The target is a putative ABC transport ATP-binding subunit from Acetobacter; the sequence shown may be one domain of it.

Target sequence: MPALFSASGALEEDAIQSALESLTLFGIPQLAMQAMDELSGGQRQLVGLAQALSRKPQALLLDEPLSALDLHHQFAVMDILRRESAAHQLVTVLVLHDLNIALNMTDFVTVLHDGQMVASGPPTAVLTPELLRDVYRVHARVEEGADGKKFVSVDGIA
Starting binder sequence: MLKKILKLVRLAIKDFEKELKKTKDKDEKKEIKAIISFLKKVEKRIEEIINDPDAVVAALPGPSGSGIKILALIFPPNPTQPN

A model of the two together, with the target as the first chain:
Amino acid sequence: MPALFSASGALEEDAIQSALESLTLFGIPQLAMQAMDELSGGQRQLVGLAQALSRKPQALLLDEPLSALDLHHQFAVMDILRRESAAHQLVTVLVLHDLNIALNMTDFVTVLHDGQMVASGPPTAVLTPELLRDVYRVHARVEEGADGKKFVSVDGIA
Amino acid sequence: MLKKILKLVRLAIKDFEKELKKTKDKDEKKEIKAIISFLKKVEKRIEEIINDPDAVVAALPGPSGSGIKILALIFPPNPTQPN
Repeated sequence: MPALFSASGALEEDAIQSALESLTLFGIPQLAMQAMDELSGGQRQLVGLAQALSRKPQALLLDEPLSALDLHHQFAVMDILRRESAAHQLVTVLVLHDLNIALNMTDFVTVLHDGQMVASGPPTAVLTPELLRDVYRVHARVEEGADGKKFVSVDGIA
Repeated sequence: MLKKILKLVRLAIKDFEKELKKTKDKDEKKEIKAIISFLKKVEKRIEEIINDPDAVVAALPGPSGSGIKILALIFPPNPTQPN
């Protein structure tokens, strides 16, 4: 079955059009007719994101959506999600592992440890050297680059 | 999933409201008020989505796991009025 469509995925012209638009948004229109088992893990992840977004949702819930992507595609996906949120009043909720993506590309974070809220707030108020020491058990600094973006630098195990 | 997120947002609002009561510095109070205002807009929007029978909620599941996770929000930049 082609990656774009489920076993019955070519049911309506509007659904096909929306799916093609979403694949194009993610830069992968050429994958539409490839079988899912022929795709790399990163390609499957991008196709999954495109399929989810093609449903034109009001809320998008993504569990580790960047895990199989290289650095370039991680940032490309985050830029797309931020743009789509603005354009369509979309609320996007992500589970992330990357501290710097969370710090620079999201509006609010909750750190969970085994399902329990440890800290919550704007990323800069939550992802601090103290939290990194106490929860992540690392020594870290939060630095500001020349572009004004903040960056977590991990120095070692605490 | 949205109901769990709504609960986390409500807990965050409660925590920042407590912090606001303890805070005396005028600039710090202003920052905490802005956070509370933002969170209340998030709460309202999530409630609207949950209560709308026509709303579409799309999900992409990931690996199961324990440990430390960052639950992050990207929220639409609305012209938001302070209340």

Structures and outcomes alike are computed, from predicted complexes judged at the binding interface; nothing here is measured.

The first mutant puts glutamate in place of Leu39, isoleucine in place of Val57 and proline in place of Ala58. Leu39, on the binder's helix 2, packs against the target's Phe108. On strand 1, Val57 covers the target's Ala59 and Leu61, while Ala58 touches Ala52 and Pro57 and pairs by backbone with Ala59 and Leu61. The mutant is far less likely to bind, by the model, so the starting design remains the baseline. The binder no longer settles in a reliable position, leaving no new contacts to read. Proline's missing backbone hydrogen may upset the strand pairing, though the three mutations are not separated.

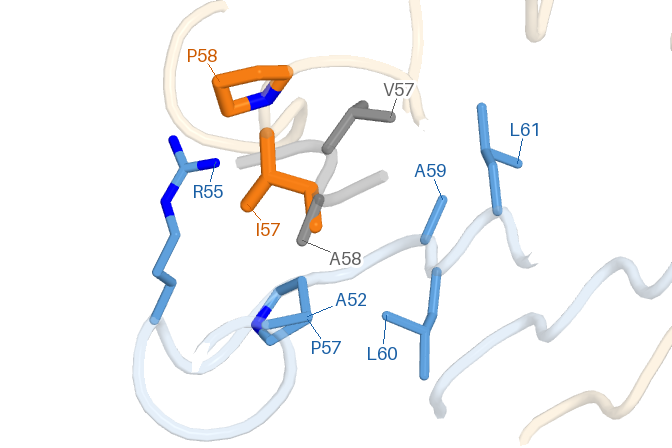
Proline in place of Ala58 and isoleucine in place of Val57, with old side chains gray, new ones orange and the target's Ala52, Pro57, Ala59 and Leu61 among the residues in blue. These views use one predicted model apiece and draw its polar contacts as dashes; the text counts only contacts that most of the models share.

Next come tyrosine in place of Ile35, proline in place of Ala59 and glutamate in place of Leu60. Ile35, on helix 2, rests on the target's Pro122. Ala59 only grazes Leu61. Leu60, also on strand 1, packs on Gly48, Leu49 and Leu62 and pairs by backbone with Leu61 and Asp63. The modelled interaction gets much weaker, and the baseline is unchanged. Tyr35 keeps Pro122 and Pro59 reaches Ala52 and Leu62, but Glu60 holds no steady contact. A charged side chain probably suits this greasy patch poorly.

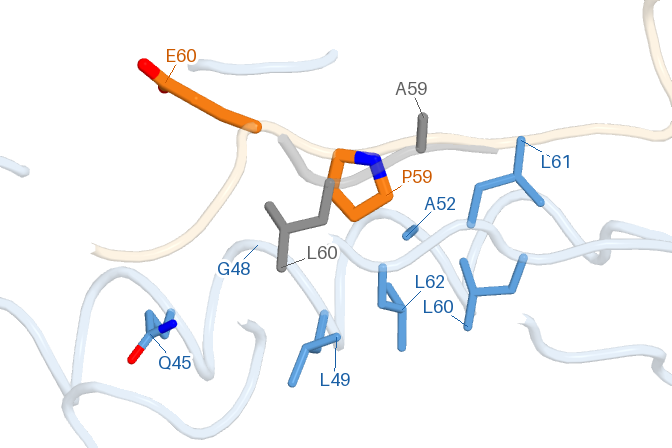
Glutamate in place of Leu60 and proline in place of Ala59, near the target's Gly48, Leu49, Ala52 and Leu62.

The following mutant has histidine in place of Arg45, leucine in place of Ala59 and arginine in place of Leu73. Arg45's side chain hydrogen-bonds to the backbone of the target's Gln89. Leu73, on strand 2, packs on Val93 and Phe108 and pairs by backbone with Asp107 and Phe108. This mutant scores far below the baseline, which stays. Again the model finds no dependable placement. One plausible cause is arginine's charge where leucine met two greasy side chains.

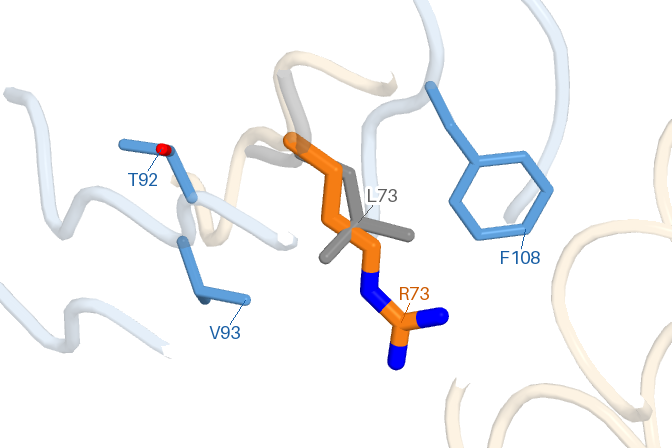
Arginine in place of Leu73, beside the target's Thr92, Val93 and Phe108.

Now tryptophan in place of Leu60 joins valine in place of Ile70. Ile70, on strand 2, packs on the target's Leu99, Ala102 and Val109 and pairs by backbone with Leu96. The pair is predicted to bind far worse, and the baseline holds. Both backbone pairings survive, but Trp60 packs only on Gly48 and Val70 only on Val109. The likely trouble is fit: one side chain too bulky, the other too short.

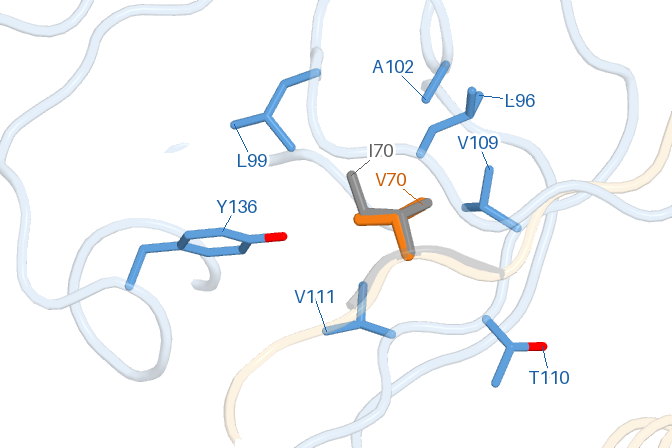
Valine in place of Ile70, near the target's Leu96, Leu99, Ala102 and Val109.

Methionine in place of Phe16, tryptophan in place of Val57 and phenylalanine in place of Ile70 are tried together. Phe16, on helix 1, lies on the target's Ser120 and Gly121. The result is expected to be a much weaker binder and is not kept. Met16 turns to Phe108, and Trp57 keeps Ala59 and Leu61. Phe70 touches more than isoleucine did, adding Leu96, His97, Val111, Leu127 and Tyr136. Yet Leu8 loses Met117 and Pro63 loses Glu64; the larger aromatics may be displacing the binder.

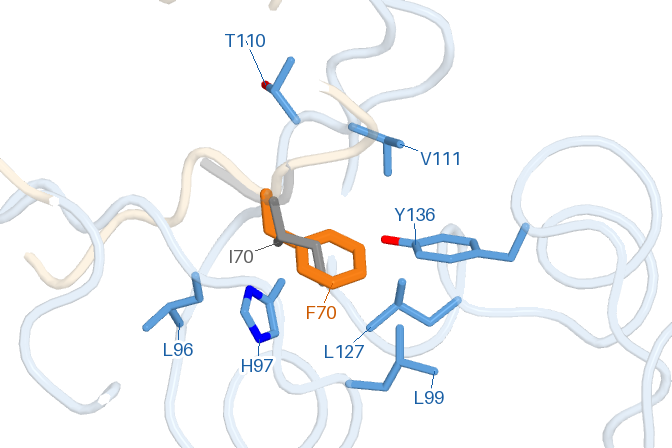
Phenylalanine in place of Ile70, among the target's Leu96, His97, Leu99, Leu127 and Tyr136.

Two mutations follow: valine in place of Ala58, and serine in place of Ile70. By the model, binding is far less likely than for the baseline, which stands. Val58 keeps its backbone pairing and adds contacts with the target's Arg55 and Leu60. Ser70 hydrogen-bonds to Tyr136 but loses Leu99, Ala102 and Val109. Small, polar serine probably cannot replace that greasy contact, though valine's share is unknown.

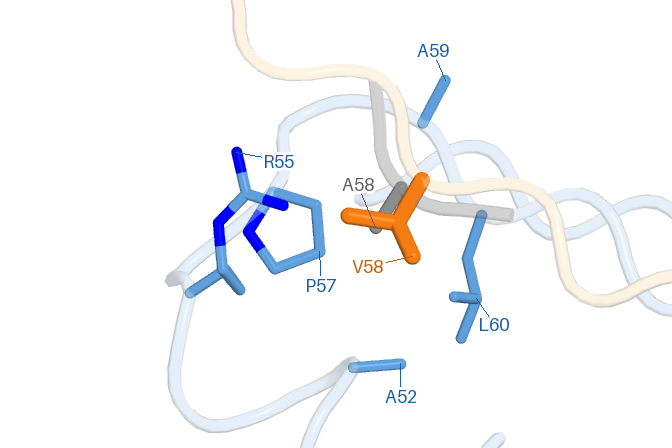
Valine in place of Ala58, near the target's Ala52, Arg55, Pro57 and Leu60.

The next mutant carries glutamate in place of Ala59, glutamine in place of Lys69 and isoleucine in place of Leu71. Lys69 packs on the target's Val95 and pairs by backbone with Leu112; Leu71 packs on Val93 and pairs with Thr110. It is predicted to bind better, and it becomes the new baseline. Glu59 now packs on Leu61, Gln69 keeps only its backbone pairing, and Ile71 trades Val93 for Leu112. Elsewhere, Phe16 gains Phe108, and Arg45 and Ile46 gain Val91. Isoleucine's branched shape often suits strands, but the contacts do not show which mutation helps.

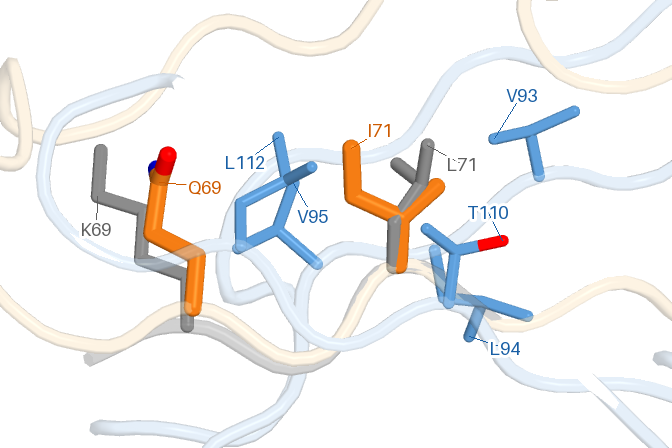
Isoleucine in place of Leu71 and glutamine in place of Lys69, near the target's Val93, Val95, Thr110 and Leu112.

On this baseline, valine replaces Met1, methionine replaces Ile5 and phenylalanine replaces Pro76. Met1 packs on the target's Leu61 and Ile5 on Val93, while Pro76, in the loop after strand 2, sits on Ser85 and Ala86. The modelled interaction weakens greatly, and the baseline is retained. All three keep their old contacts, and Phe76 adds Arg82. However, Phe16 and Phe38 both lose Phe108. Phenylalanine's extra bulk in the loop may shift the helices.

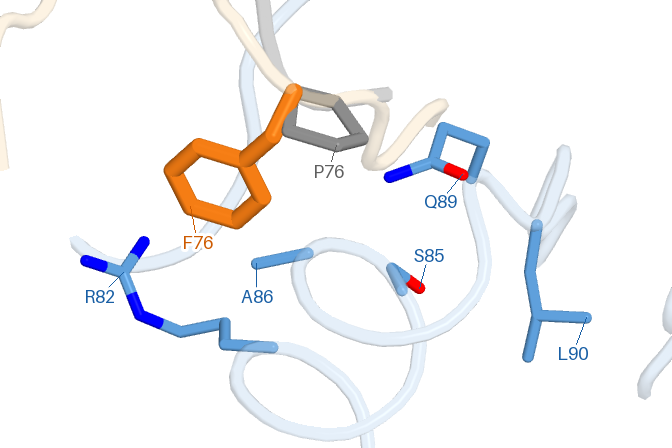
Phenylalanine in place of Pro76, near the target's Arg82, Ser85 and Ala86.

Strand 2 then takes proline in place of Ile68, methionine in place of Ala72 and tyrosine in place of Leu73. Ile68 packs on the target's His113, Val135 and Tyr136; Ala72 touches Thr106 and pairs by backbone with Leu94. The mutant falls far below the baseline, which is kept. Pro68 holds its contacts, Met72 adds Leu96 and Ala102, and Tyr73 gains a hydrogen bond to Thr110. But Tyr73 loses its pairing with Asp107, and neighboring Gly67 loses Asp114. Proline's stiffness may contribute to that second loss.

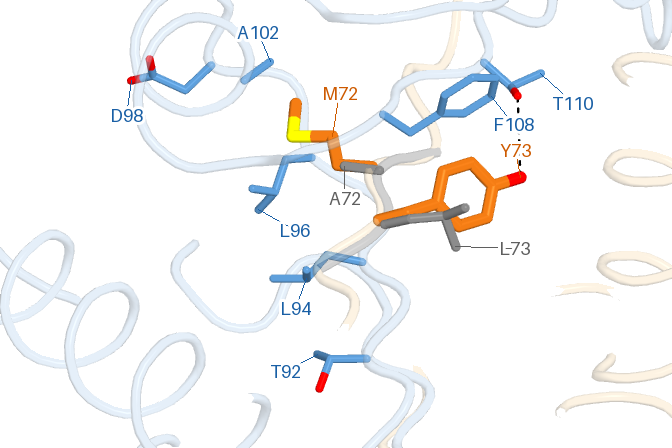
Methionine in place of Ala72 and tyrosine in place of Leu73, near the target's Leu94, Leu96, Ala102, Phe108 and Thr110.

Asparagine in place of Ile49, arginine in place of Leu60 and threonine in place of Ile74 make up the next mutant. Ile49, on helix 2, covers the target's Gln58, Ala59 and Val91. Ile74, on strand 2, packs on Arg82, Leu94 and Thr106 and pairs by backbone with Thr92. The mutant is expected to be a far weaker binder and is dropped. No reliable pose remains to compare. All three mutations put polar groups where greasy side chains made contact, a probable cost.

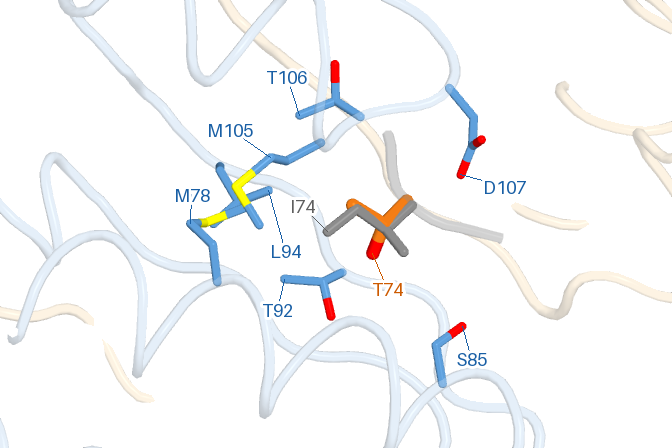
Threonine in place of Ile74, near the target's Thr92, Leu94 and Thr106.

Histidine in place of Pro61 is paired with glutamate in place of Gly67. Pro61, ending strand 1, lightly touches the target's Asp63; Gly67, in the loop before strand 2, bonds through its backbone to Asp114. The mutant scores level with the baseline, which is carried on. His61 still only brushes Asp63. Glu67 keeps a backbone pairing despite placing like charge near Asp114; surrounding water may soften the repulsion.

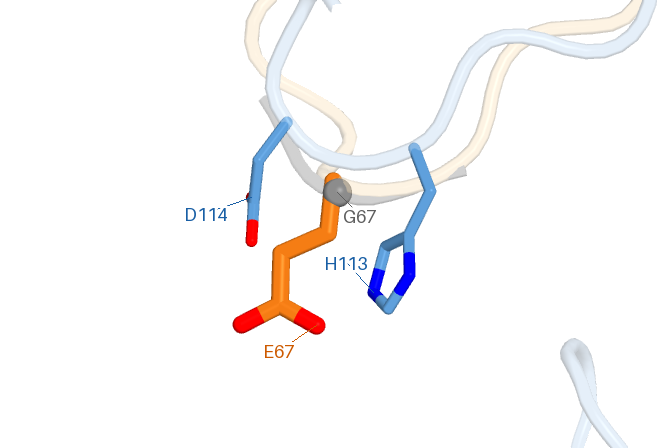
Glutamate in place of Gly67, near the target's His113 and Asp114.

Three mutations come next: serine in place of Met1, isoleucine in place of Ala55 and glutamine in place of Ile68. Ala55, in the loop before strand 1, barely meets the target's Gln58. The mutant is predicted to bind far worse, leaving the baseline in place. Ser1 hardly reaches Leu61, while Ile55 packs on Gln58. Gln68's side chain bonds to the backbone of Val135 and keeps His113 and Tyr136. Arg45 and Ile46 both lose Val91. Swapping greasy side chains for polar ones at positions 1 and 68 may be costly.

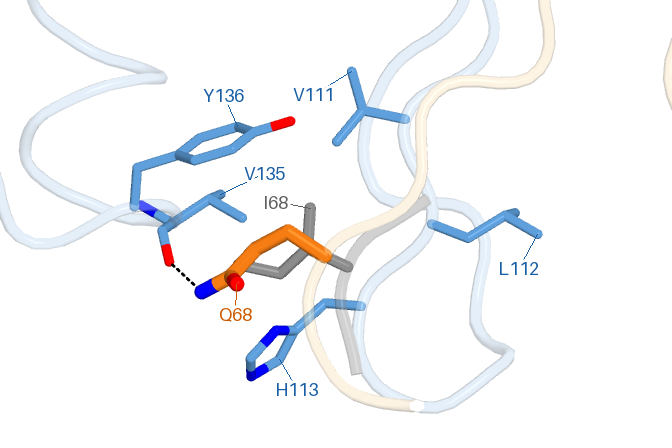
Glutamine in place of Ile68, near the target's His113, Val135 and Tyr136.

Tryptophan in place of Phe38 is combined with leucine in place of Ile70. Phe38, on helix 2, packs on the target's Asp107 and Phe108. In the current baseline, Ile70 packs on Ala102 and Val109. The modelled interaction gets stronger, so this mutant becomes the baseline. Trp38 keeps both neighbors, and Leu70 adds Leu96 without losing its backbone pairing there. Leucine's different branching may fit this pocket better, but tryptophan's contribution cannot be separated.

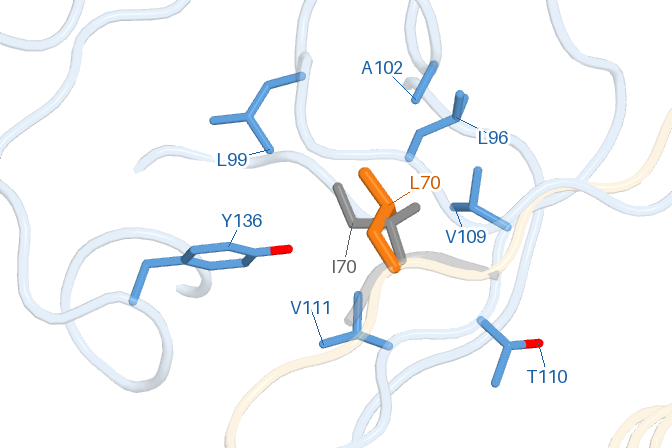
Leucine in place of Ile70, near the target's Leu96, Ala102 and Val109.

Isoleucine now goes in place of both Leu60 and Leu73, which still pack on the target's Gly48, Leu49 and Leu62, and on Val93 and Phe108, respectively. Predicted binding is about the same, and the baseline does not change. Ile60 exchanges Gly48 for Ala52; Ile73 drops Val93 but keeps Phe108. All backbone pairings remain. Similar size and greasiness probably make these exchanges tolerable.

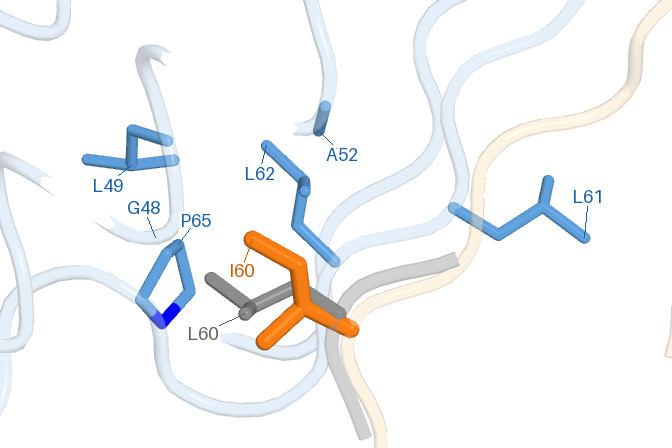
Isoleucine in place of Leu60, near the target's Gly48, Leu49, Ala52 and Leu62.

Arginine in place of Glu59, glutamate in place of Ala72 and glycine in place of Pro79 are tested together. Glu59 packs on the target's Leu61, Ala72 on Thr106, and Pro79, near the chain's end, on Asp107. The mutant is less likely to bind, by the model, and is set aside. Arg59 keeps Leu61, and Gly79 loses Asp107. Glu72 gains several contacts, including a side-chain bond to the backbone of Leu96, while neighboring Leu70 loses Ala102. Glutamate's charge among greasy residues may outweigh its added contact.

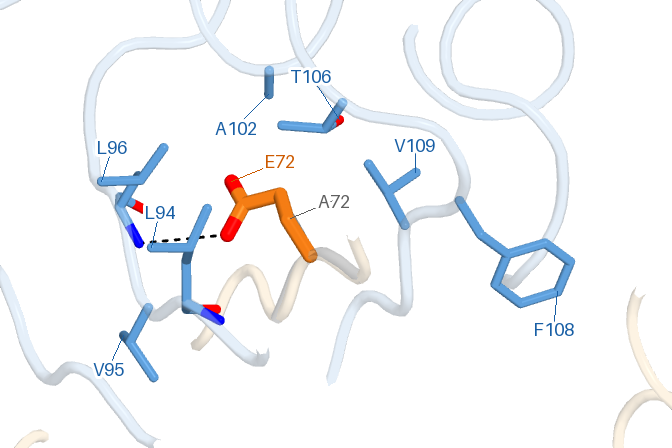
Glutamate in place of Ala72, near the target's Leu94, Leu96, Ala102, Thr106 and Val109.

In the tail, tyrosine takes the place of Phe75 and methionine that of Asn78. Phe75 packs on the target's Gln89 and Val91 and bonds through its backbone to Asp107; Asn78 also touches Asp107. The pair scores below the baseline, which stays. Tyr75 gains a hydrogen bond to Gln89 and contact with Leu90, but its backbone bond to Asp107 disappears. Met78 finds no steady partner, perhaps because it lacks a polar group to offer Asp107.

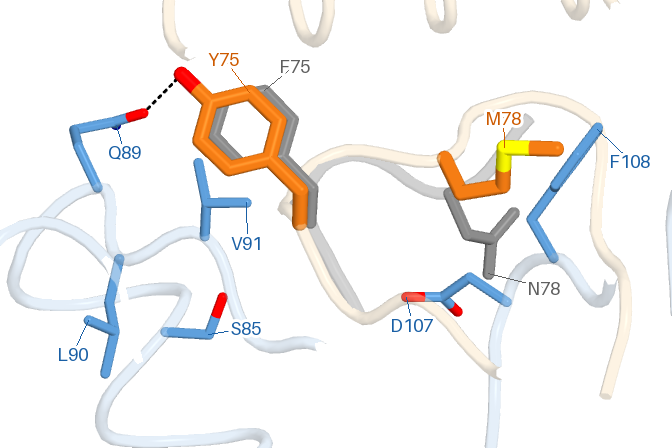
Tyrosine in place of Phe75 and methionine in place of Asn78, near the target's Gln89, Leu90, Val91 and Asp107.

The last mutant has glutamine in place of Phe16, arginine in place of Glu59 and tyrosine in place of Ile71. Phe16 packs on the target's Phe108, Ser120 and Gly121, and Ile71 on Leu112. It is expected to be a weaker binder, and the baseline survives. Gln16's side chain bonds to the backbone of Ser120 but abandons Phe108 and Gly121. Arg59 keeps Leu61, and Tyr71 adds Val95. Losing the aromatic contact at position 16 is one plausible cost.

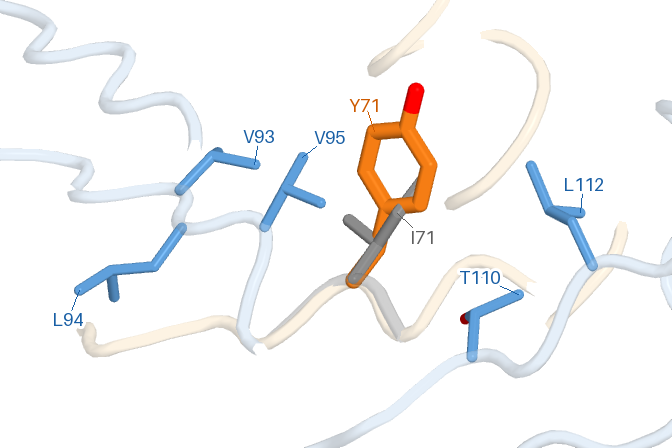
Tyrosine in place of Ile71, near the target's Val95, Thr110 and Leu112.

The overall best is therefore the baseline with Trp38, Glu59, Gln69, Leu70 and Ile71, predicted to bind far better than the starting design.

Final binder sequence: MLKKILKLVRLAIKDFEKELKKTKDKDEKKEIKAIISWLKKVEKRIEEIINDPDAVVAELPGPSGSGIQLIALIFPPNPTQPN

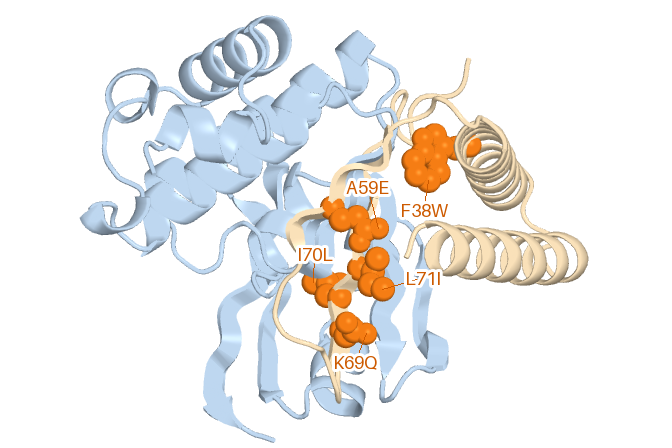
The whole final complex, with the target pale blue, the binder pale orange and the side chains changed from the start shown as orange spheres.

The predictions favor a binder that pairs its two strands with the target's exposed strand edges and covers the greasy surface between them. At position 60, leucine or isoleucine is favored over glutamate, arginine or tryptophan. Position 70 favors leucine; isoleucine serves in the earlier baselines, while mutants with valine, serine or phenylalanine all fare far worse, always alongside other mutations. Position 73 appears to accept leucine or isoleucine, but arginine and tyrosine occur only in losing combinations. Greasy side chains also look sensible at 39, 49, 68 and 74, and small alanine at 58 and 72.

On the helices, an aromatic residue at 16 and tryptophan at 38 belong to the favored design, with Arg45 reaching the backbone of Gln89. Glutamate at 59 and isoleucine at 71 arrive in a winning combination, so their separate value is uncertain; arginine at 59 appears only in weaker ones. In the tail, Pro76, Phe75 and Asn78 are best left alone on present evidence. Above all, avoid polar or charged side chains facing the greasy patches, and do not assume that more contacts mean better predicted binding.